# A two-helix minibinder against quinol monooxygenase YgiN

A phenylalanine on one strand of the target, quinol monooxygenase YgiN from Chloroflexota, marks a hydrophobic patch bordered by helices and an acidic loop. A 69-residue minibinder is modelled across this site.

Target sequence: METHVIIGFKIKPDQVDKFTTHIKKIIPDTRSFEGCIDVGFYFNSDDENDLVVFESWESRAHYEKYFAWRTETGALGAIASYLDDEPSIRYLTKSDI

Starting binder sequence: QANLSGLSREEREELRELEREFRIEMSFMRQPLESMLKSKERNESLIRRTRRLMRRAVRDYRRRKRRFQ

Predicted starting complex, target first:
């Protein structure tokens, strides 16, 4: 079953460009990772420091492998310095609504 | 928490930032871990790996915090 992940980032006021530059460097590895279907980035129109990432994966297991790999390689620590608060993460499946 | 006695204003700010970064990093690992633990088909090796990585982050935080003690 496909899994969707919504991640909300609250970026420090003066770090948006640096964060974006960092994400651009690492995101190709996300998009080519086994089971990644799509990754989209959406800034809040009313708050430029509020970024939402919408990811689609072939399964929860594919996403979990990817996440473990990012954690092991230190990517989470690297991005924490750009953030003003804890990220929000939600794991979703598509509804028939 | 670190002992704030004898710290400069700059050192207090550095310590607060270190603690913020640690809280954020830990939340980034804790949220997926909680999700993995709720799964009906738990991936035990991924759970163990995630817990090990969280312990590593705690050790790194403790090492960096020693400067303020």
């Amino acid at each position: 079953m496909e899994t969707h992940v919504i991640i909300g980032f609250k970026i420090k006021p003066d770090q948006v460009d640096k964060f974006t530059t960092h994400i651009k460097k690492i995101i190709p590895d996300t998009r080519s990772f086994e089971g990644c279907i799509d990754v989209g980035f959406y800034f809040n129109s009313d708050d430029e420091n509020d970024l939402v990432v919408f990811e689609s994966w072939e399964s929860r297991a594919h996403y979990e492998k990817y996440f473990a790999w990012r954690t092991e390689t230190g990517a989470l620590g690297a991005i924490a310095s750009y953030l003003d608060d804890e990220p929000s993460i939600r794991y979703l499946t598509k509804s028939d609504i | 928490q670190a002992n704030l006695s004898g710290l400069s204003r700059e050192e207090r700010e550095e310590l607060r930032e270190l603690e913020r970064e640690f809280r954020i990093e830990m939340s980034f690992m804790r949220q997926p871990l909680e999700s993995m633990l709720k799964s009906k088909e738990r991936n035990e090796s991924l759970i163990r790996r995630t817990r090990r990585l969280m312990r590593r982050a705690v050790r790194d935080y403790r090492r960096r915090k020693r400067r303020f003690q």

All structures and binding effects described here come from calculation, not experiment. Each round mutates the working design, which is replaced only when a variant improves on it. The binder positions discussed run from 17 to 56, and every target residue named lies outside that range. The binder's first helix initially sets Phe28 against that phenylalanine, Phe9, while its second helix rests on the target helix carrying Glu64 and Glu72.

## The polar rim and the acidic loop

Round 1 changes methionine 36 to asparagine and arginine 56 to tyrosine, and the variant is predicted to bind more weakly. Asn36 trades packing on the target's Glu64 for a hydrogen bond, while Tyr56 loses the arginine's hydrogen bond to the Glu72 backbone.

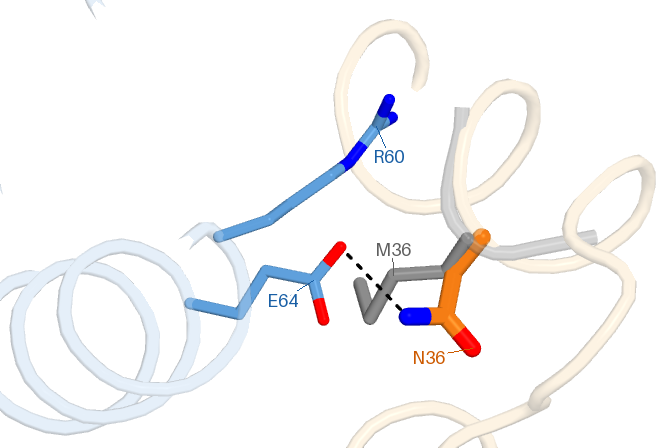
Methionine 36 to asparagine beside Arg60 and Glu64, with the old side chain gray, the new one orange and target residues blue. The close-ups each come from a single predicted structure, whose polar contacts are dashed; only those that persist from model to model count as bonds in the text.

Glutamine 31 to asparagine with serine 39 to aspartate, in round 2, also weakens predicted binding. Gln31 hydrogen-bonds to the target backbone at Pro87 and Ile89, whereas asparagine, a carbon shorter, only packs on Ile89, probably for lack of reach. Asp39 finds no steady partner.

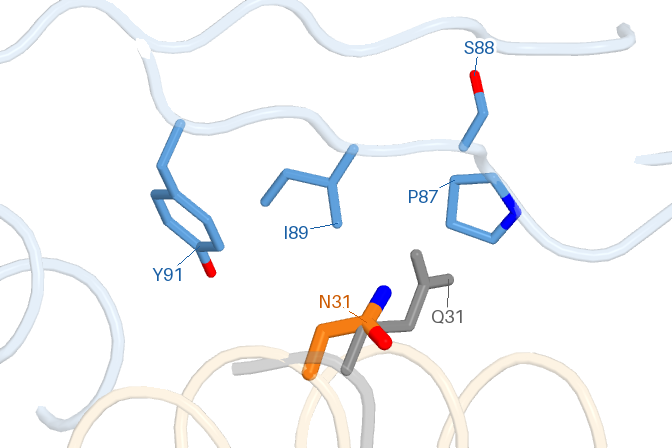
Glutamine 31 to asparagine, with the target's Pro87, Ser88, Ile89 and Tyr91.

Round 3 combines arginine 23 to asparagine with arginine 56 to glutamine, and predicted binding is weaker. Position 23 grazes the target's Glu86 either way, but Gln56 loses hold of Glu72. Removing positive charges near an acidic surface may contribute.

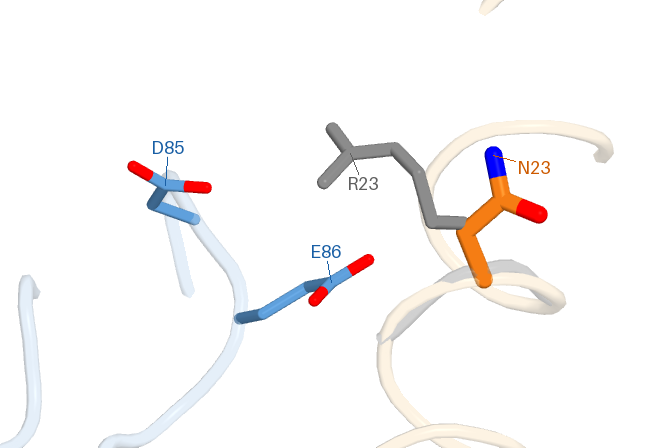
Arginine 23 to asparagine near the target's Asp85 and Glu86.

With isoleucine 24 to arginine, glutamate 25 to valine and glutamine 31 to glycine, round 4 is predicted to bind much more weakly. No reliable bound arrangement emerges, so new contacts cannot be read. The mutations replace side chains that packed on the target's Ala80, Leu83, Asp85 and Gly77 or bonded to its backbone.

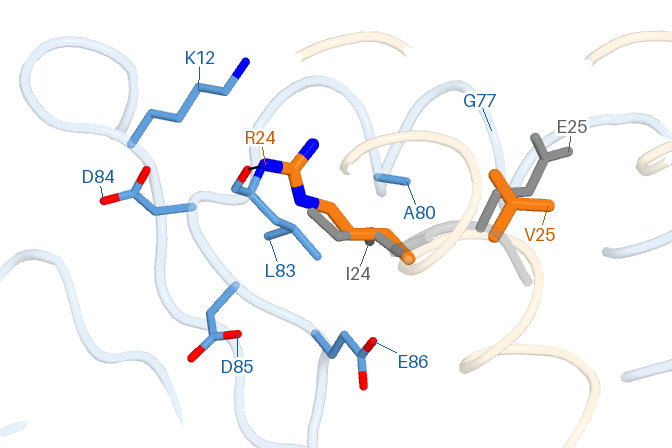
Isoleucine 24 to arginine and glutamate 25 to valine, with the target's Gly77, Ala80 and Leu83 to Glu86.

Round 5 brings glutamate 21 to arginine, arginine 23 to phenylalanine and leucine 46 to threonine, giving weaker predicted binding. Arg21 still packs on the target's Ser81 and Phe23 now rests on Glu86. However, the smaller Thr46 keeps only Glu64, losing Ala68, and the binder's Arg20 loses its salt bridge to Asp84.

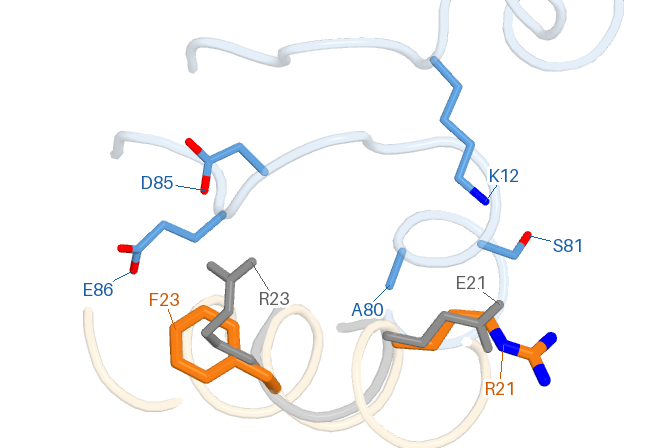
Glutamate 21 to arginine and arginine 23 to phenylalanine near the target's Ser81, Asp85 and Glu86.

## The helical flank

The round 6 variant, with serine 35 to tyrosine, methionine 36 to histidine and arginine 49 to histidine, is expected to bind more weakly. The small serine hydrogen-bonded to the target's Arg60 and packed on Tyr91; bulky tyrosine merely leans on Arg60. His36 adds a hydrogen bond to Glu64, but His49, shorter than arginine and mostly uncharged, gives up the salt bridge to Glu72.

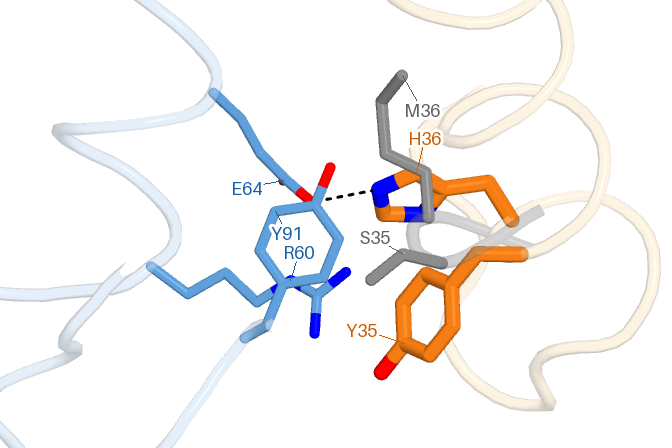
Serine 35 to tyrosine and methionine 36 to histidine, with the target's Arg60, Glu64 and Tyr91.

Arginine 23 to lysine, methionine 36 to isoleucine and leucine 46 to valine lower predicted affinity in round 7. The contacts do not explain this: Lys23 gains salt bridges to the target's Asp85 and Glu86, and the other two keep their partners. Isoleucine and valine branch near the backbone and may suit the binder's helices less well.

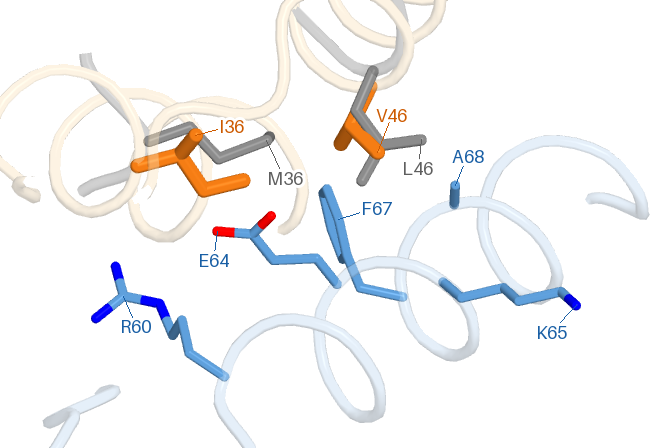
Leucine 46 to valine and methionine 36 to isoleucine beside the target's Glu64, Lys65 and Ala68.

## The hydrophobic patch and the neighbouring loops

In round 8, arginine 20 to methionine, phenylalanine 28 to isoleucine and serine 35 to isoleucine make predicted binding much weaker. Ile28 still touches the target's Leu76, Ile79 and Pro87 but no longer Phe9 or Ile89, suggesting that it underfills the patch. Met20 cannot form the salt bridge to Asp84, and Ile35 loses the hydrogen bonds to Arg60.

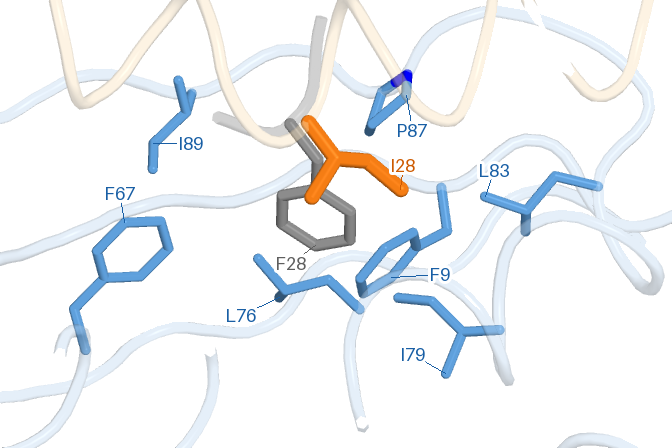
Phenylalanine 28 to isoleucine among the target's Phe9, Leu76, Ile79, Pro87 and Ile89.

Round 9 pairs glutamate 17 to lysine with arginine 23 to lysine and is predicted to bind more weakly. Reversing the charge at 17 removes a salt bridge to the target's Lys12, and the link from Arg20 to Asp84 goes too. A new salt bridge from Lys23 to Glu86 apparently does not compensate.

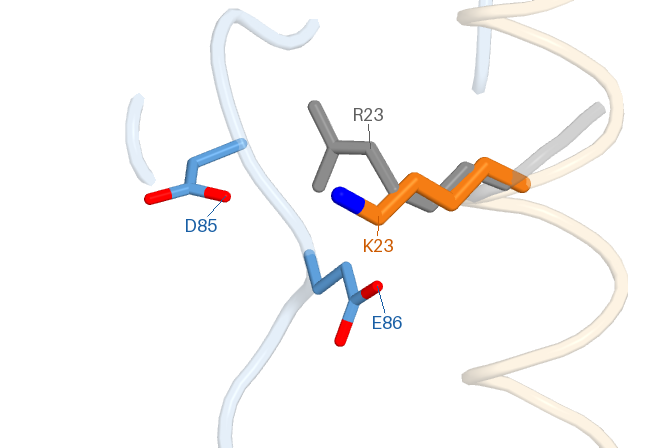
Arginine 23 to lysine beside the target's Asp85 and Glu86.

Predicted binding is far weaker in round 10, after arginine 20 to glutamate and arginine 30 to tyrosine. Position 30 has no steady target contact in either form, so the likelier cause is Glu20, which puts a negative charge beside its former partner, Asp84. The binder's Glu17 also parts from Lys12.

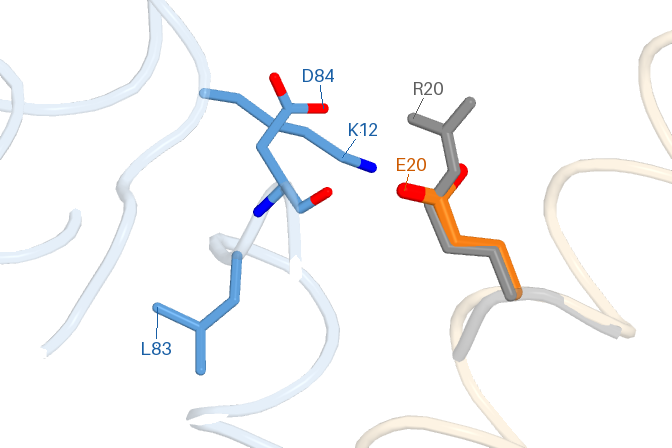
Arginine 20 to glutamate, with the target's Lys12, Leu83 and Asp84.

Round 11, isoleucine 24 to glutamate with arginine 30 to histidine, is likewise predicted to bind much more weakly, and yields no dependable model of the complex. Since Arg30 had no steady partner, the loss of Ile24's close hydrophobic fit on the target's Ala80 and Leu83 is the more plausible cause.

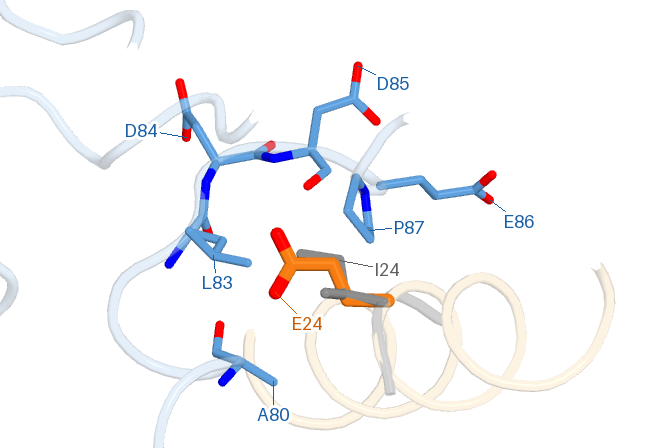
Isoleucine 24 to glutamate, laid onto the earlier design's pose, with the target's Ala80 and Leu83 to Pro87.

Serine 27 to alanine and proline 32 to glutamine give tighter predicted binding in round 12. Ala27 packs on the target's Glu86 without the serine's hydrogen bond. Gln32 retains packing on Phe67 and Tyr91, leaves Ile89, and gains a hydrogen bond to Tyr91. Both substitutions generally favor helices, especially the removal of proline, so a steadier first helix may contribute. Both enter the working design.

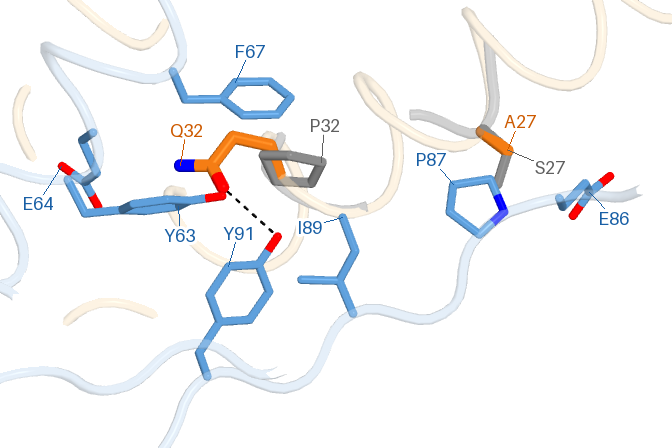
Proline 32 to glutamine and serine 27 to alanine, with the target's Phe67, Glu86, Ile89 and Tyr91.

Round 13 introduces phenylalanine 28 to tryptophan and leucine 46 to asparagine, and the variant is predicted to bind more tightly. The larger ring keeps the phenylalanine's partners and recovers the target's Ile79, lost in the preceding round. Asn46 hydrogen-bonds to Glu64 and the Ala61 backbone, where leucine could only pack on Glu64 and Lys65. Either mutation could account for the gain, and both are kept.

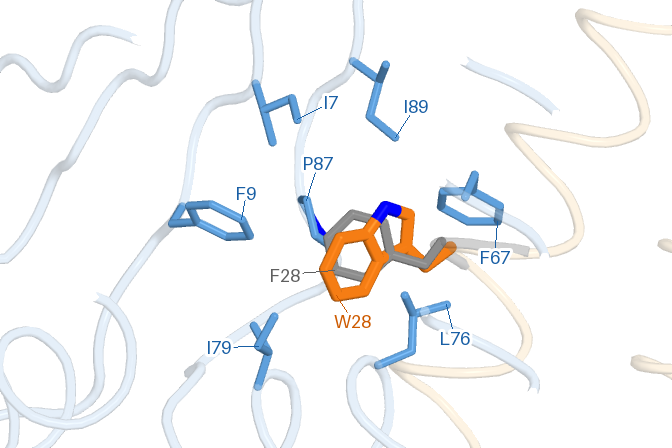
Phenylalanine 28 to tryptophan among the target's Phe9, Phe67, Leu76, Ile79, Pro87 and Ile89.

## The target's helical face

Round 14 changes alanine 27 to asparagine, methionine 36 to asparagine and arginine 56 to lysine, and predicted binding becomes much weaker. Asn27 gains a hydrogen bond to the target's Glu86 and Asn36 still packs on Glu64, but Lys56 loses Glu72 despite keeping the charge. Elsewhere, Asn46 loses its hydrogen bonds and Trp28 leaves Ile89.

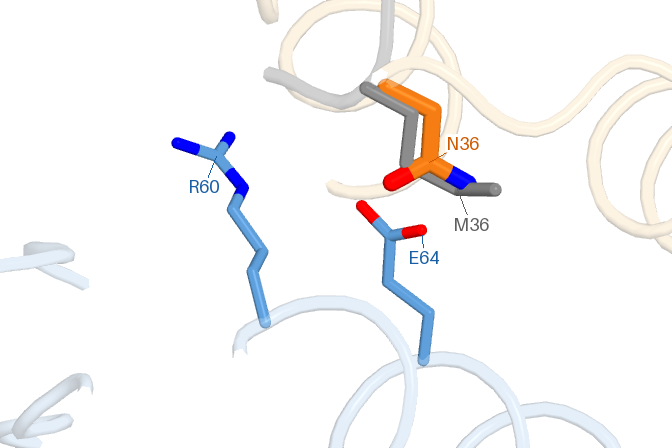
Methionine 36 to asparagine near the target's Arg60 and Glu64.

Isoleucine 24 to valine, glutamate 25 to leucine and serine 39 to isoleucine, in round 15, are predicted to weaken binding greatly, leaving its geometry uncertain. Valine may be too small for Ile24's place on the target's Ala80 and Leu83, though hydrophobic replacements for Glu25, near Gly77, and Ser39, against Arg60, could also be responsible.

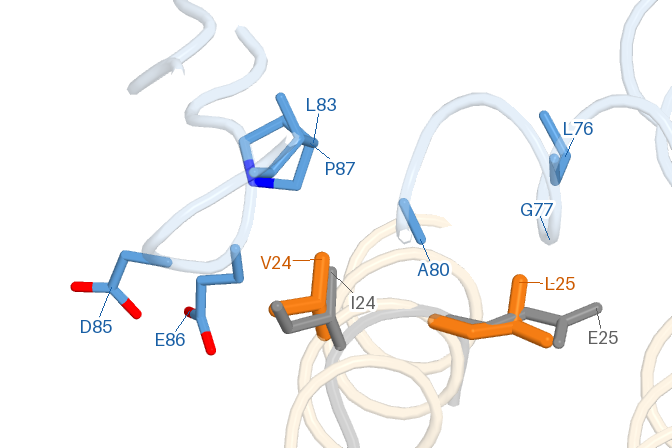
Isoleucine 24 to valine and glutamate 25 to leucine, with the target's Leu76, Gly77, Ala80 and Leu83.

In round 16, glutamate 25 to glutamine with methionine 36 to isoleucine is expected to bind more weakly. Gln25 packs on the target's Leu76 and Gly77, which glutamate only brushed, and Ile36 still meets Glu64. However, Asn46 loses Ala61 and Glu64, perhaps because the branched isoleucine disturbs that corner.

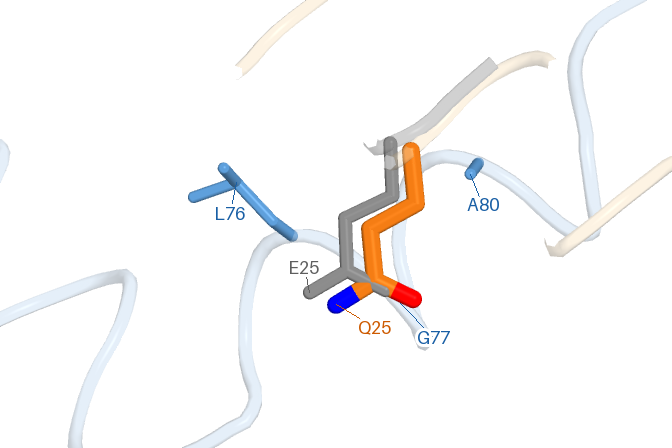
Glutamate 25 to glutamine beside the target's Leu76, Gly77 and Ala80.

Round 17 makes glutamate 21 to alanine, glutamate 25 to alanine and threonine 50 to glutamine, and is predicted to bind more tightly. Ala21 keeps the contact with the target's Ser81 and Ala25 packs on Leu76, while shedding negative charge plausibly suits this acidic target. Gln50 reaches across where threonine had no steady contact, packing on Phe67 and hydrogen-bonding to Thr71. Arg56 now meets Glu72 through a salt bridge. All three mutations are retained, their separate contributions unresolved.

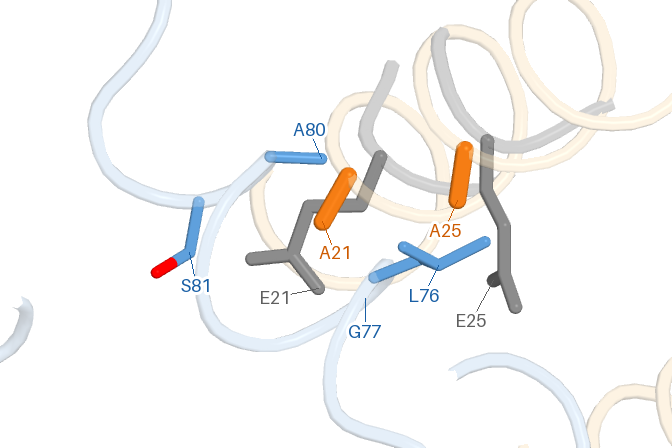
Glutamate 25 to alanine and glutamate 21 to alanine, with the target's Leu76, Gly77, Ala80 and Ser81.

## What the target asks of a binder

The best design combines the mutations of rounds 12, 13 and 17. It is predicted to bind much more tightly than the starting design, with a confidently modelled interface.

Final binder sequence: QANLSGLSREEREELRELERAFRIAMAWMRQQLESMLKSKERNESNIRRQRRLMRRAVRDYRRRKRRFQ

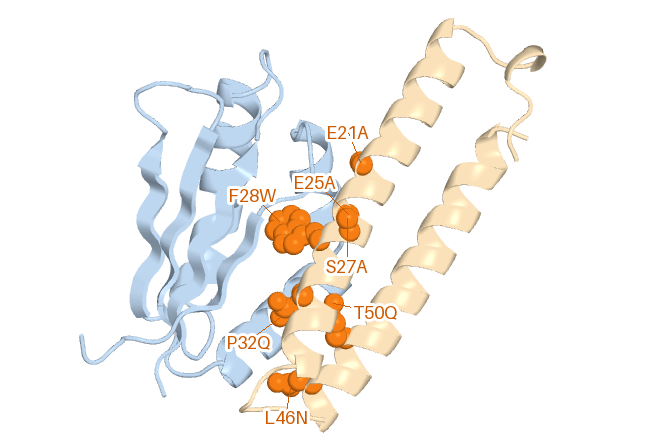
The whole final complex, with the target pale blue, the binder pale orange and side chains that differ from the start as orange spheres.

The predictions favor a large aromatic at binder position 28, filling the patch around the target's Phe9, with isoleucine at 24 against Ala80 and Leu83. Alanine suits 21, 25 and 27. Around this core they favor hydrogen-bonding side chains of suitable length: Gln31 to the Pro87 and Ile89 backbone, Gln32 to Tyr91, Ser35 to Arg60, Asn46 to Ala61 and Glu64, and Gln50 to Thr71. Complementary charges hold the edges, with Glu17 facing Lys12, Arg20 facing Asp84, and Arg49 and Arg56 facing Glu72.

Because the mutations came in groups, the cautions are inferences. The predictions disfavor reversing charge at 17 or 20, shortening 28 or 31, enlarging 35, and replacing Ile24, Met36 or Arg56. Extra contacts with the acidic loop from position 23 never accompany a predicted gain.